Mutations in a minibinder against ribosome maturation factor RimM

Target, RimM from Thermotogales: MMRRVEDLLKDKIPYGILSNTHGLNGDLKLYLFSNMPELVEKITEAVAYNESQKKFVIVKFSKVRKASDYFIVHLTGIDTISEAEKLKGFIIYLDKSFFPKSKDGEYYFFEILNAEVYDNAGEFIGIVEDIIETGNNDVIVVKKEKEEVLIPVIERYILKIDKEAKKIIVNMPEWLE

Starting binder, 72 residues: MKIPYSNFAQLANPRVGKDDDDNFVYEPSGPKDFVEAFEEDADNEAQREFLDALLKRIKKNQERLERFKKQQ

This is the structural model for those sequences.
């Protein structure tokens, strides 16, 4: 059972989380993790996963409408408040193929997360462990064993992002110790 | 095995081109905006666990940025 969780979520991207019920007919609020809210109207089928319960369910979206900070969704077969209550806290996962191809000069976080980072001389710097969104540029957290370095995603430091190979070439910042 | 909520960083957020200095231009939609909106609705164990993991990640990354700025 537990081994299949990893297989079911392989190549799936967490897109949003179901929160409270809405109305009397089983509708649910969906809060998106993504800044691409236009994709929610294209969802037909998704994997919903609850980490606390270790449960998967396949859900089908029949209605979606935008509210202020969330969407209101109706899931096929979820027609009462009692049924909807059971799905609170489930995270909606979508296949990577659901997302449009990124353009040159752009990236999805999942395209560079876990990427290998090398300097201009070919020395291995580490693996991208996280990406920090700031008010300006993204900053990648590159980790090797217990050492980590933060590298701003700007052309001075990022020489190449090979999204297909998951490889990043950097010009190491001078302030690193 | 747990699926870490830090996978929040995996969500698509295409960066829009470059500015006049060839820096990547970034439109912020960070986890703090999500936390502010979602926290008021979260009322069960799974939602609280997700929120706690997300807040821990935010705090860790804030500490990383603080150290980074001191090294400049």
């Amino acid at each position: 059972m537990m081994r299949r969780v990893e297989d079911l979520l392989k190549d799936k991207i967490p897109y949003g989380i179901l929160s409270n019920t809405h109305g009397l007919n089983g509708d649910l609020k969906l809060y998106l993790f993504s800044n691409m809210p236009e994709l929610v109207e294209k969802i037909t089928e998704a994997v919903a996963y609850n980490e606390s319960q270790k449960k998967f369910v396949i859900v089908k979206f029949s209605k979606v409408r935008k509210a202020s900070d969330y969407f209101i969704v109706h899931l096929t077969g979820i027609d009462t408040i009692s049924e909807a209550e059971k799905l609170k806290g489930f995270i909606i996962y979508l296949d990577k193929s659901f997302f449009p191809k990124s353009k040159d000069g752009e990236y999805y976080f999942f395209e560079i997360l876990n990427a290998e980072v090398y300097d201009n001389a070919g020395e291995f710097i580490g693996i991208v462990e996280d990406i920090i969104e700031t008010g300006n540029n993204d900053v990648i957290v590159v980790k090797k064993e217990k050492e980590e370095v933060l590298i701003p995603v700007i052309e001075r430091y990022i020489l190449k992002i090979d999204k297909e190979a998951k490889k990043i070439i950097v010009n190491m910042p001078e302030w690193l110790e | 095995m747990k699926i870490p909520y830090s996978n929040f960083a995996q969500l698509a957020n295409p960066r829009v081109g470059k500015d006049d200095d060839d820096n990547f231009v970034y439109e912020p939609s960070g986890p703090k905006d999500f936390v502010e909106a979602f926290e008021e609705d979260a009322d069960n164990e799974a939602q609280r666990e997700f929120l706690d993991a997300l807040l821990k990640r935010i705090k860790k990354n804030q500490e990383r940025l603080e150290r980074f700025k001191k090294q400049q």

The binder's first helix lies against target Ile17, Tyr31 and Phe33. Its second runs from there past Asp130 and Ile132 to Trp175, while its long N-terminal loop reaches target Phe109, Glu133 and Glu155. All structures and binding effects are model predictions, and experiments might show otherwise. Each step mutates the baseline, the best binder so far.

1. Introducing lysine 18 to valine and aspartate 22 to glutamate increases predicted affinity. Binder Lys18 has no steady contact, whereas valine nestles against target Val153, Ile154, Glu155 and Ile158. Binder Asp22 sits near the like-charged target Glu155, while the longer glutamate forms a salt bridge with target Arg156. Either loop mutation could help, and the pose also shifts. Both are carried forward.

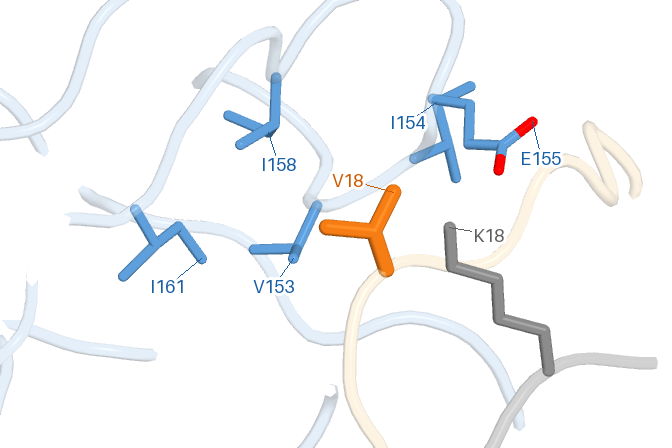
Lysine 18 to valine near target Val153, Ile154, Glu155 and Ile158, with the old binder overlaid on the new pose (old side chain gray, new orange, target blue). These views use one predicted model apiece and draw its polar contacts as dashes; the text counts only contacts that most of the models share.

2. With proline 28 to valine installed, the binder is predicted to be superior. Both residues only graze target Ile132 and Glu133, but neighboring binder Ser29 gains a hydrogen bond to the Glu133 backbone. Removing the proline ring may let the loop settle. Val28 joins the baseline.

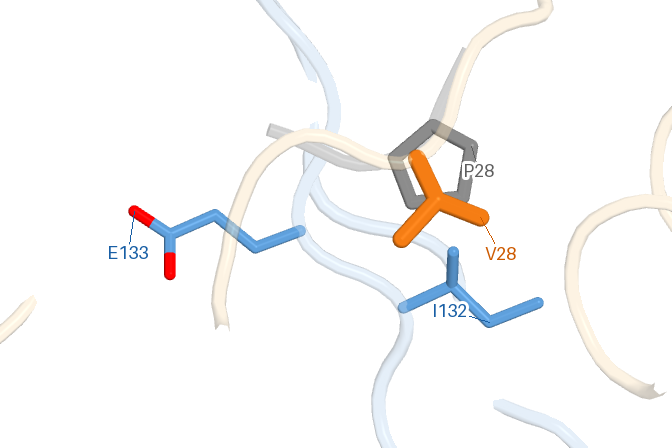
Proline 28 to valine beside target Ile132 and Glu133.

3. The computed consequence of aspartate 21 to asparagine, valine 25 to aspartate and serine 29 to threonine is strengthened binding. Binder Asn21 adds a hydrogen bond to target Asn136, and binder Asp25 adds one to the target Gly135 backbone. Binder Thr29 keeps serine's bonds to target Glu133 and Thr134. Polar groups seem to suit this target loop, though no mutation is isolated. All three are kept.

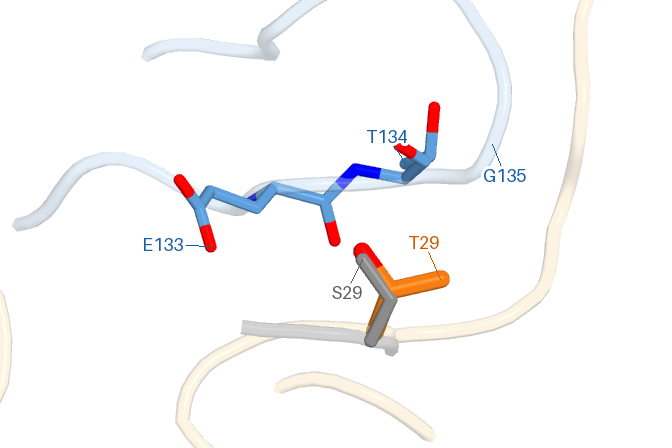
Serine 29 to threonine beside target Glu133, Thr134 and Gly135.

4. Introducing methionine 1 to isoleucine, aspartate 25 to leucine and aspartate 43 to methionine decreases predicted affinity. The binder's N-terminus leaves target Asn114. Its Leu25 cannot hydrogen-bond to target Gly135 through the side chain, and its Met43 loses the salt bridge to target Lys88. Any of these losses could contribute, and the baseline stands.

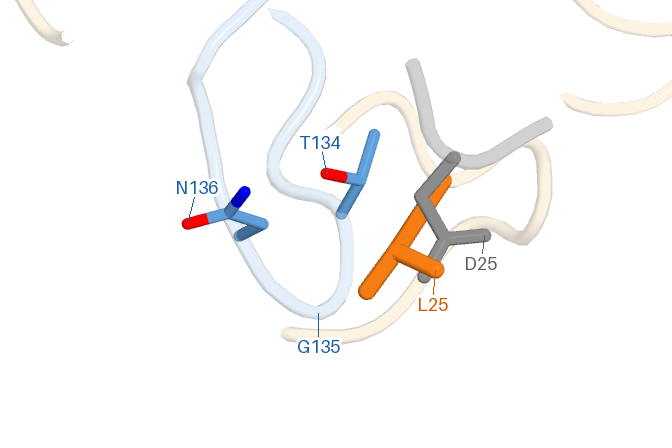
Aspartate 25 to leucine beside target Thr134, Gly135 and Asn136.

5. With glutamine 10 to serine and glutamine 47 to isoleucine installed, the binder is expected to be inferior. Binder Ser10 still hydrogen-bonds to target Glu133 but packs less extensively. In the second helix, Ile47 lacks the amide that bonds to the backbone of target Leu18 and Ser19, and binder Phe50 leaves target Ile17. Neither mutation is kept.

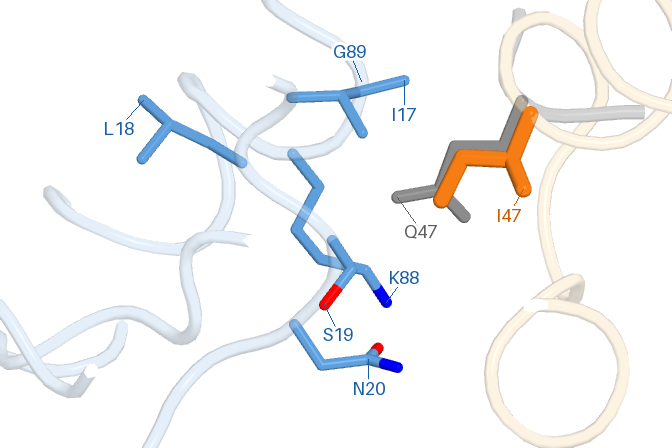
Glutamine 47 to isoleucine near target Leu18, Ser19 and Gly89.

6. The predicted consequence of valine 28 to leucine is weakened binding. Leucine packs more closely on target Ile132, while binder Asp25 trades packing on target Thr134 for a backbone hydrogen bond. The contacts do not readily explain the loss, and valine stays.

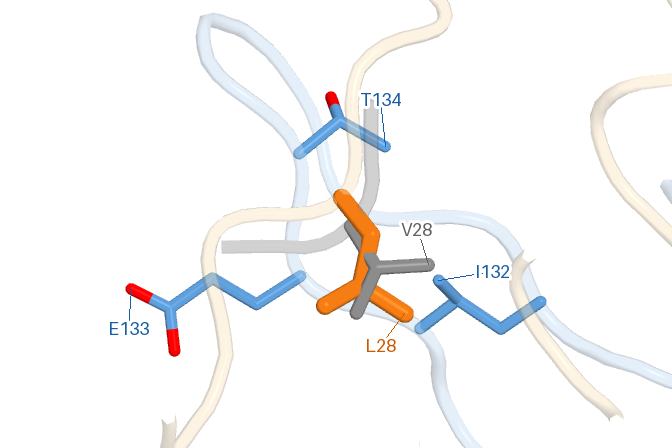
Valine 28 to leucine beside target Ile132, Glu133 and Thr134.

7. Introducing glutamate 22 to aspartate and leucine 65 to isoleucine lowers computed affinity. Binder Asp22 no longer reaches target Ile154 or Arg156, and its neighbors lose backbone hydrogen bonds to target Asn136 and Asn137. Binder Ile65 touches target Ile132 as leucine does, so the shortened acid is the likelier cause. Both are discarded.

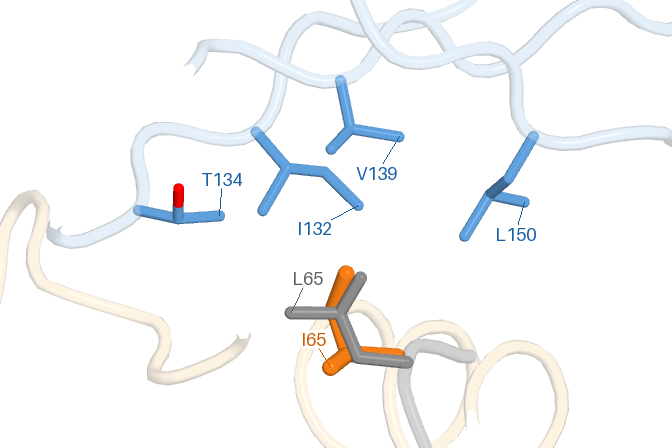
Leucine 65 to isoleucine near target Ile132, Val139 and Leu150.

8. With arginine 57 to leucine installed, the binder is modelled as inferior. This second-helix arginine forms a salt bridge with target Asp130 and a hydrogen bond to the target Ile131 backbone. Leucine can make neither, which probably explains the loss even though binder Arg64 picks up Asp130. Arg57 is retained.

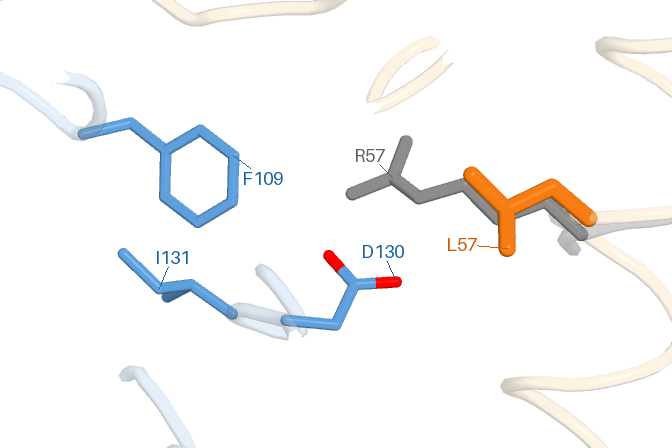
Arginine 57 to leucine near target Asp130 and Ile131.

9. The predicted consequence of phenylalanine 24 to isoleucine, glutamine 47 to methionine and phenylalanine 68 to leucine is roughly preserved binding. Binder Ile24 loses target Ile154, and binder Leu68 loses target Pro152 but keeps Leu150 and Trp175. Binder Met47 gives up glutamine's hydrogen bonds and gains packing on target Ile17, which may compensate. The baseline is unchanged.

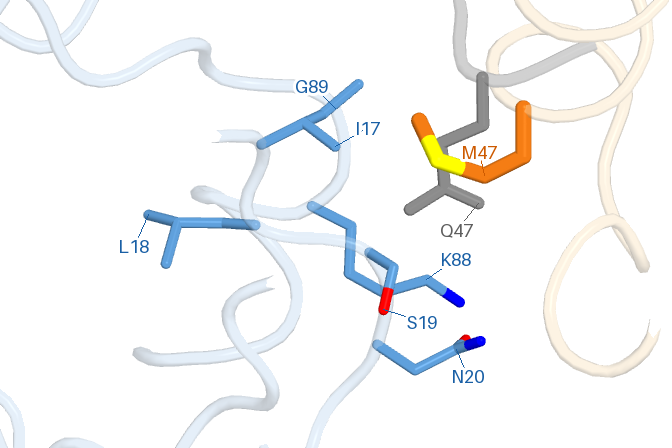
Glutamine 47 to methionine near target Ile17, Ser19 and Gly89.

10. Introducing phenylalanine 34 to leucine, aspartate 43 to threonine and arginine 57 to leucine greatly decreases predicted affinity. In the first helix, Leu34 keeps target Phe33 but loses Tyr31 and Leu32. The binder's salt bridges from positions 43 and 57 to target Lys88 and Asp130 also disappear. Leu57 alone costs less in step 8, suggesting that one or both of the others add harm. None is kept.

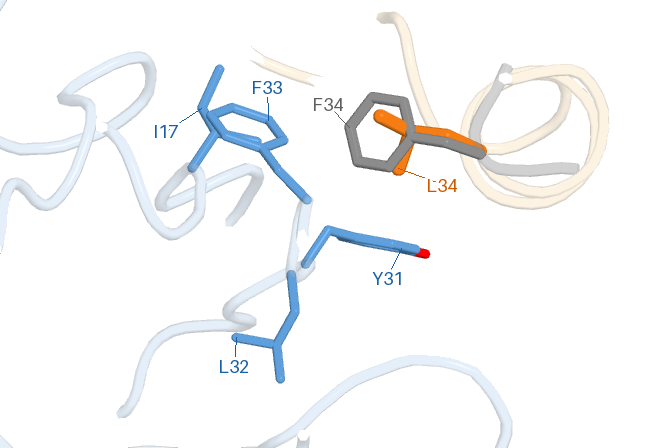
Phenylalanine 34 to leucine beside target Tyr31, Leu32 and Phe33.

11. With aspartate 19 to glycine, glutamate 49 to aspartate and lysine 60 to glycine installed, the binder is predicted to be about equivalent. Binder Gly19 keeps its backbone bond to target Glu155, but side-chain bonds from positions 19 and 49 to target Asn137 and Ser52 vanish. Binder Lys60 only brushes target Glu129, so glycine removes little. These side chains appear peripheral, and the baseline stands.

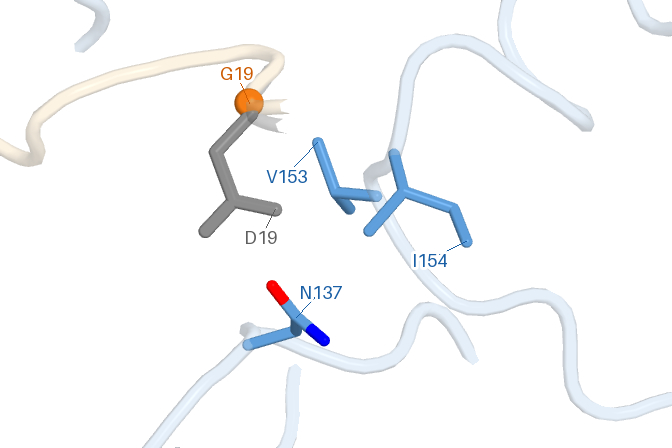
Aspartate 19 to glycine near target Asn137, Val153 and Ile154.

12. The computed consequence of arginine 64 to threonine is severely weakened binding. Binder Arg64 pairs with target Glu129 and Glu148 while lying against Val141 and Leu150. Short, uncharged threonine is unlikely to fill either role, although the variant's pose is too uncertain to assign contacts. Arginine stays.

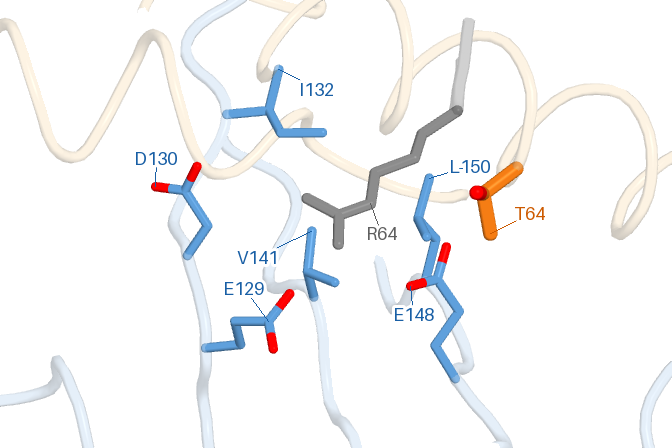
Arginine 64 to threonine, overlaid on the baseline pose, near target Glu129, Val141, Glu148 and Leu150.

13. Introducing alanine 53 to glutamate, asparagine 61 to aspartate and phenylalanine 68 to leucine decreases expected affinity. Binder position 53 has no steady contact either way, and binder Leu68 trades target Pro152 for Val139. Binder Asp61 replaces a hydrogen bond to target Asp130 with a like-charge approach. Since step 9 tolerates Leu68, repulsion is a plausible cause, though it is not isolated. The set is discarded.

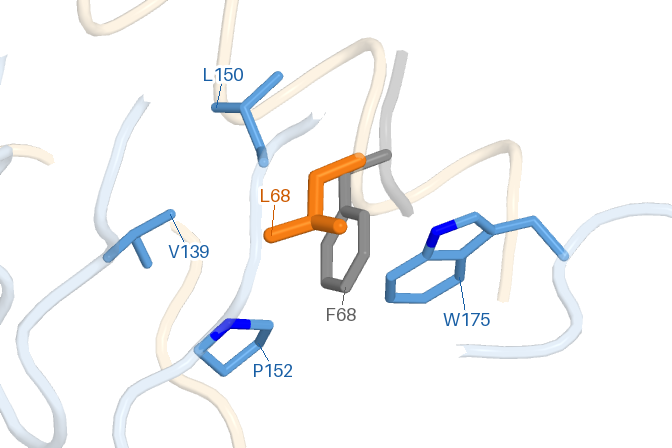
Phenylalanine 68 to leucine near target Val139, Leu150, Pro152 and Trp175.

14. With aspartate 20 to glutamate installed, the binder is modelled as roughly equivalent. Both acids rest against the like-charged target Glu155, so the added length apparently changes little. Asp20 remains in the baseline.

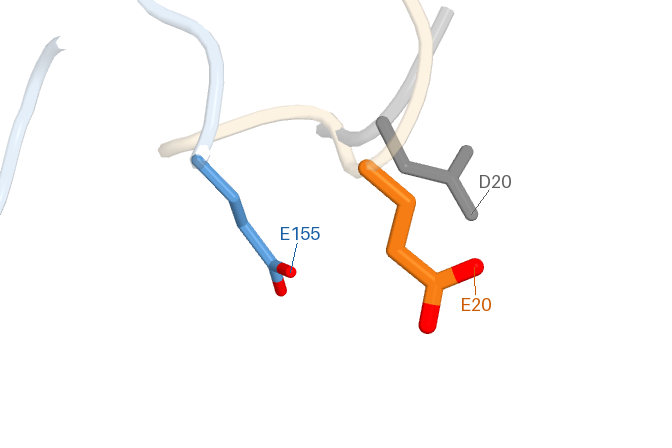
Aspartate 20 to glutamate beside target Glu155.

15. The predicted consequence of valine 28 to threonine is weakened binding. Threonine adds a hydrogen bond to the target Glu133 backbone, while binder Asp19 loses its bond to target Asn137. As with leucine, closer local contact brings no benefit, for reasons the contacts leave unclear. Valine is retained.

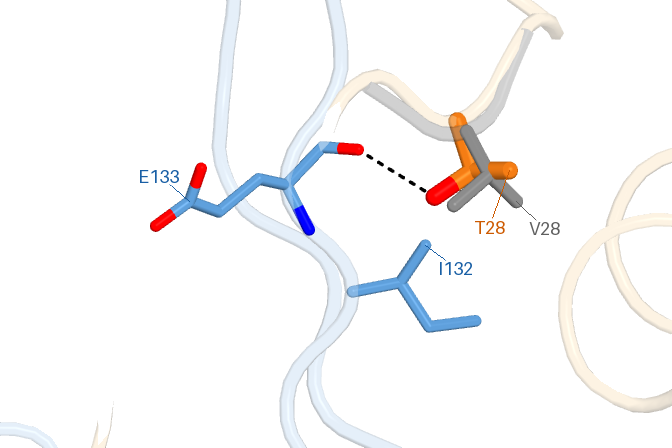
Valine 28 to threonine beside target Ile132 and Glu133.

16. Introducing aspartate 20 to serine and glutamine 47 to isoleucine sharply decreases predicted affinity. Serine removes a negative charge near target Glu155, and isoleucine removes the amide that bonds to target Leu18 and Ser19, but no reliable pose emerges. Given step 5 and the tolerance of methionine in step 9, branching at binder position 47 may fit poorly, although Ser20 could also contribute. Neither is kept.

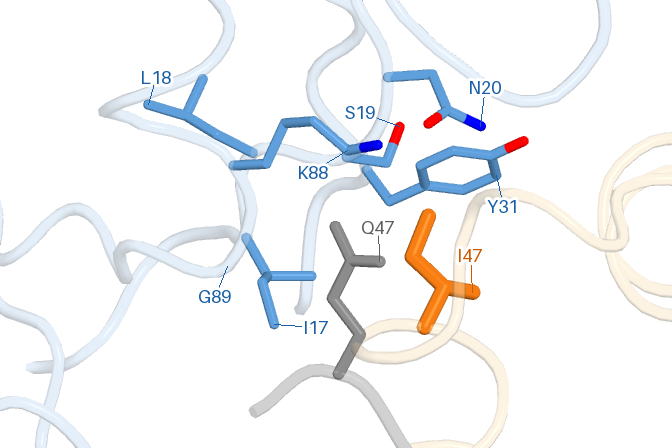
Glutamine 47 to isoleucine, overlaid on the baseline pose, near target Ile17, Leu18 and Ser19.

17. With leucine 11 to histidine, alanine 12 to isoleucine and glutamine 47 to lysine installed, the binder is predicted to be far inferior. Binder His11 loses leucine's packing on target Pro14, Phe109 and Phe110, along with backbone bonds to both phenylalanines. Binder Ile12 leaves target Ser34 and Phe99 for Phe109, and binder Lys47 keeps target Ser19 but loses Leu18 and Gly89. A more polar residue at 11 and a bulkier one at 12 may dislodge the loop, though neither is tested alone. All three are discarded.

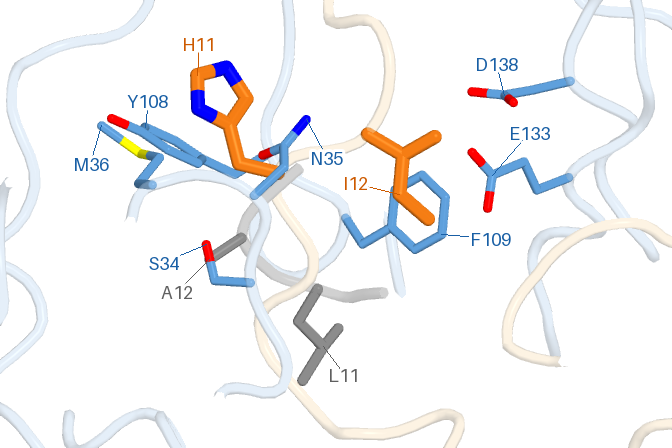
Leucine 11 to histidine and alanine 12 to isoleucine near target Ser34, Asn35, Tyr108 and Phe109, with the old binder overlaid on the new pose.

The best design comes from step 3 and carries Val18, Asn21, Glu22, Asp25, Val28 and Thr29. It is predicted to bind far better than the starting binder, with a confidently modelled interface.

Final binder: MKIPYSNFAQLANPRVGVDDNENFDYEVTGPKDFVEAFEEDADNEAQREFLDALLKRIKKNQERLERFKKQQ

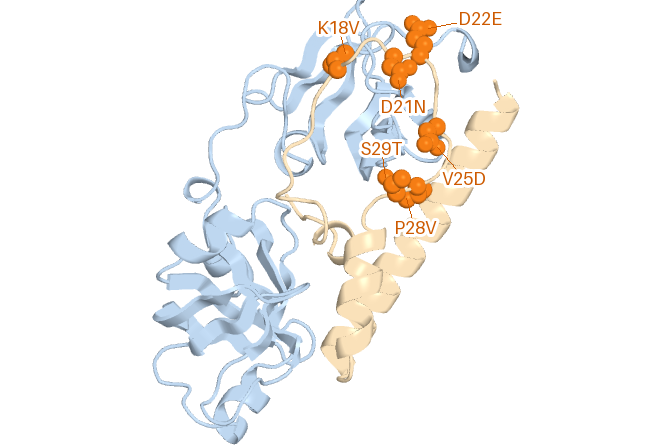
The final complex, with the target pale blue, the binder pale orange and side chains that differ from the start as orange spheres.

The predictions favor long, positive side chains facing the target's acidic patch: binder Arg64 at Glu129 and Glu148, and Arg57 at Asp130. They also favor valine at binder position 28 over proline, leucine or threonine.

Evidence from combined mutations is less certain. It favors nonpolar binder residues on the target's hydrophobic patches, with Leu11 at Phe109 and Phe110, Val18 at Val153 and Ile158, and Phe34 at Tyr31 and Phe33. Elsewhere it favors a small residue at binder position 12, glutamine or methionine at 47, and polar partners: binder Asn21 and Asp25 for target Asn136 and Gly135, binder Glu22 for target Arg156, and binder Asp43 for target Lys88. The changes to avoid are shortening or neutralizing the two arginines and, more tentatively, enlarging position 12, making 11 polar, or placing isoleucine at 47 or an acid at 61.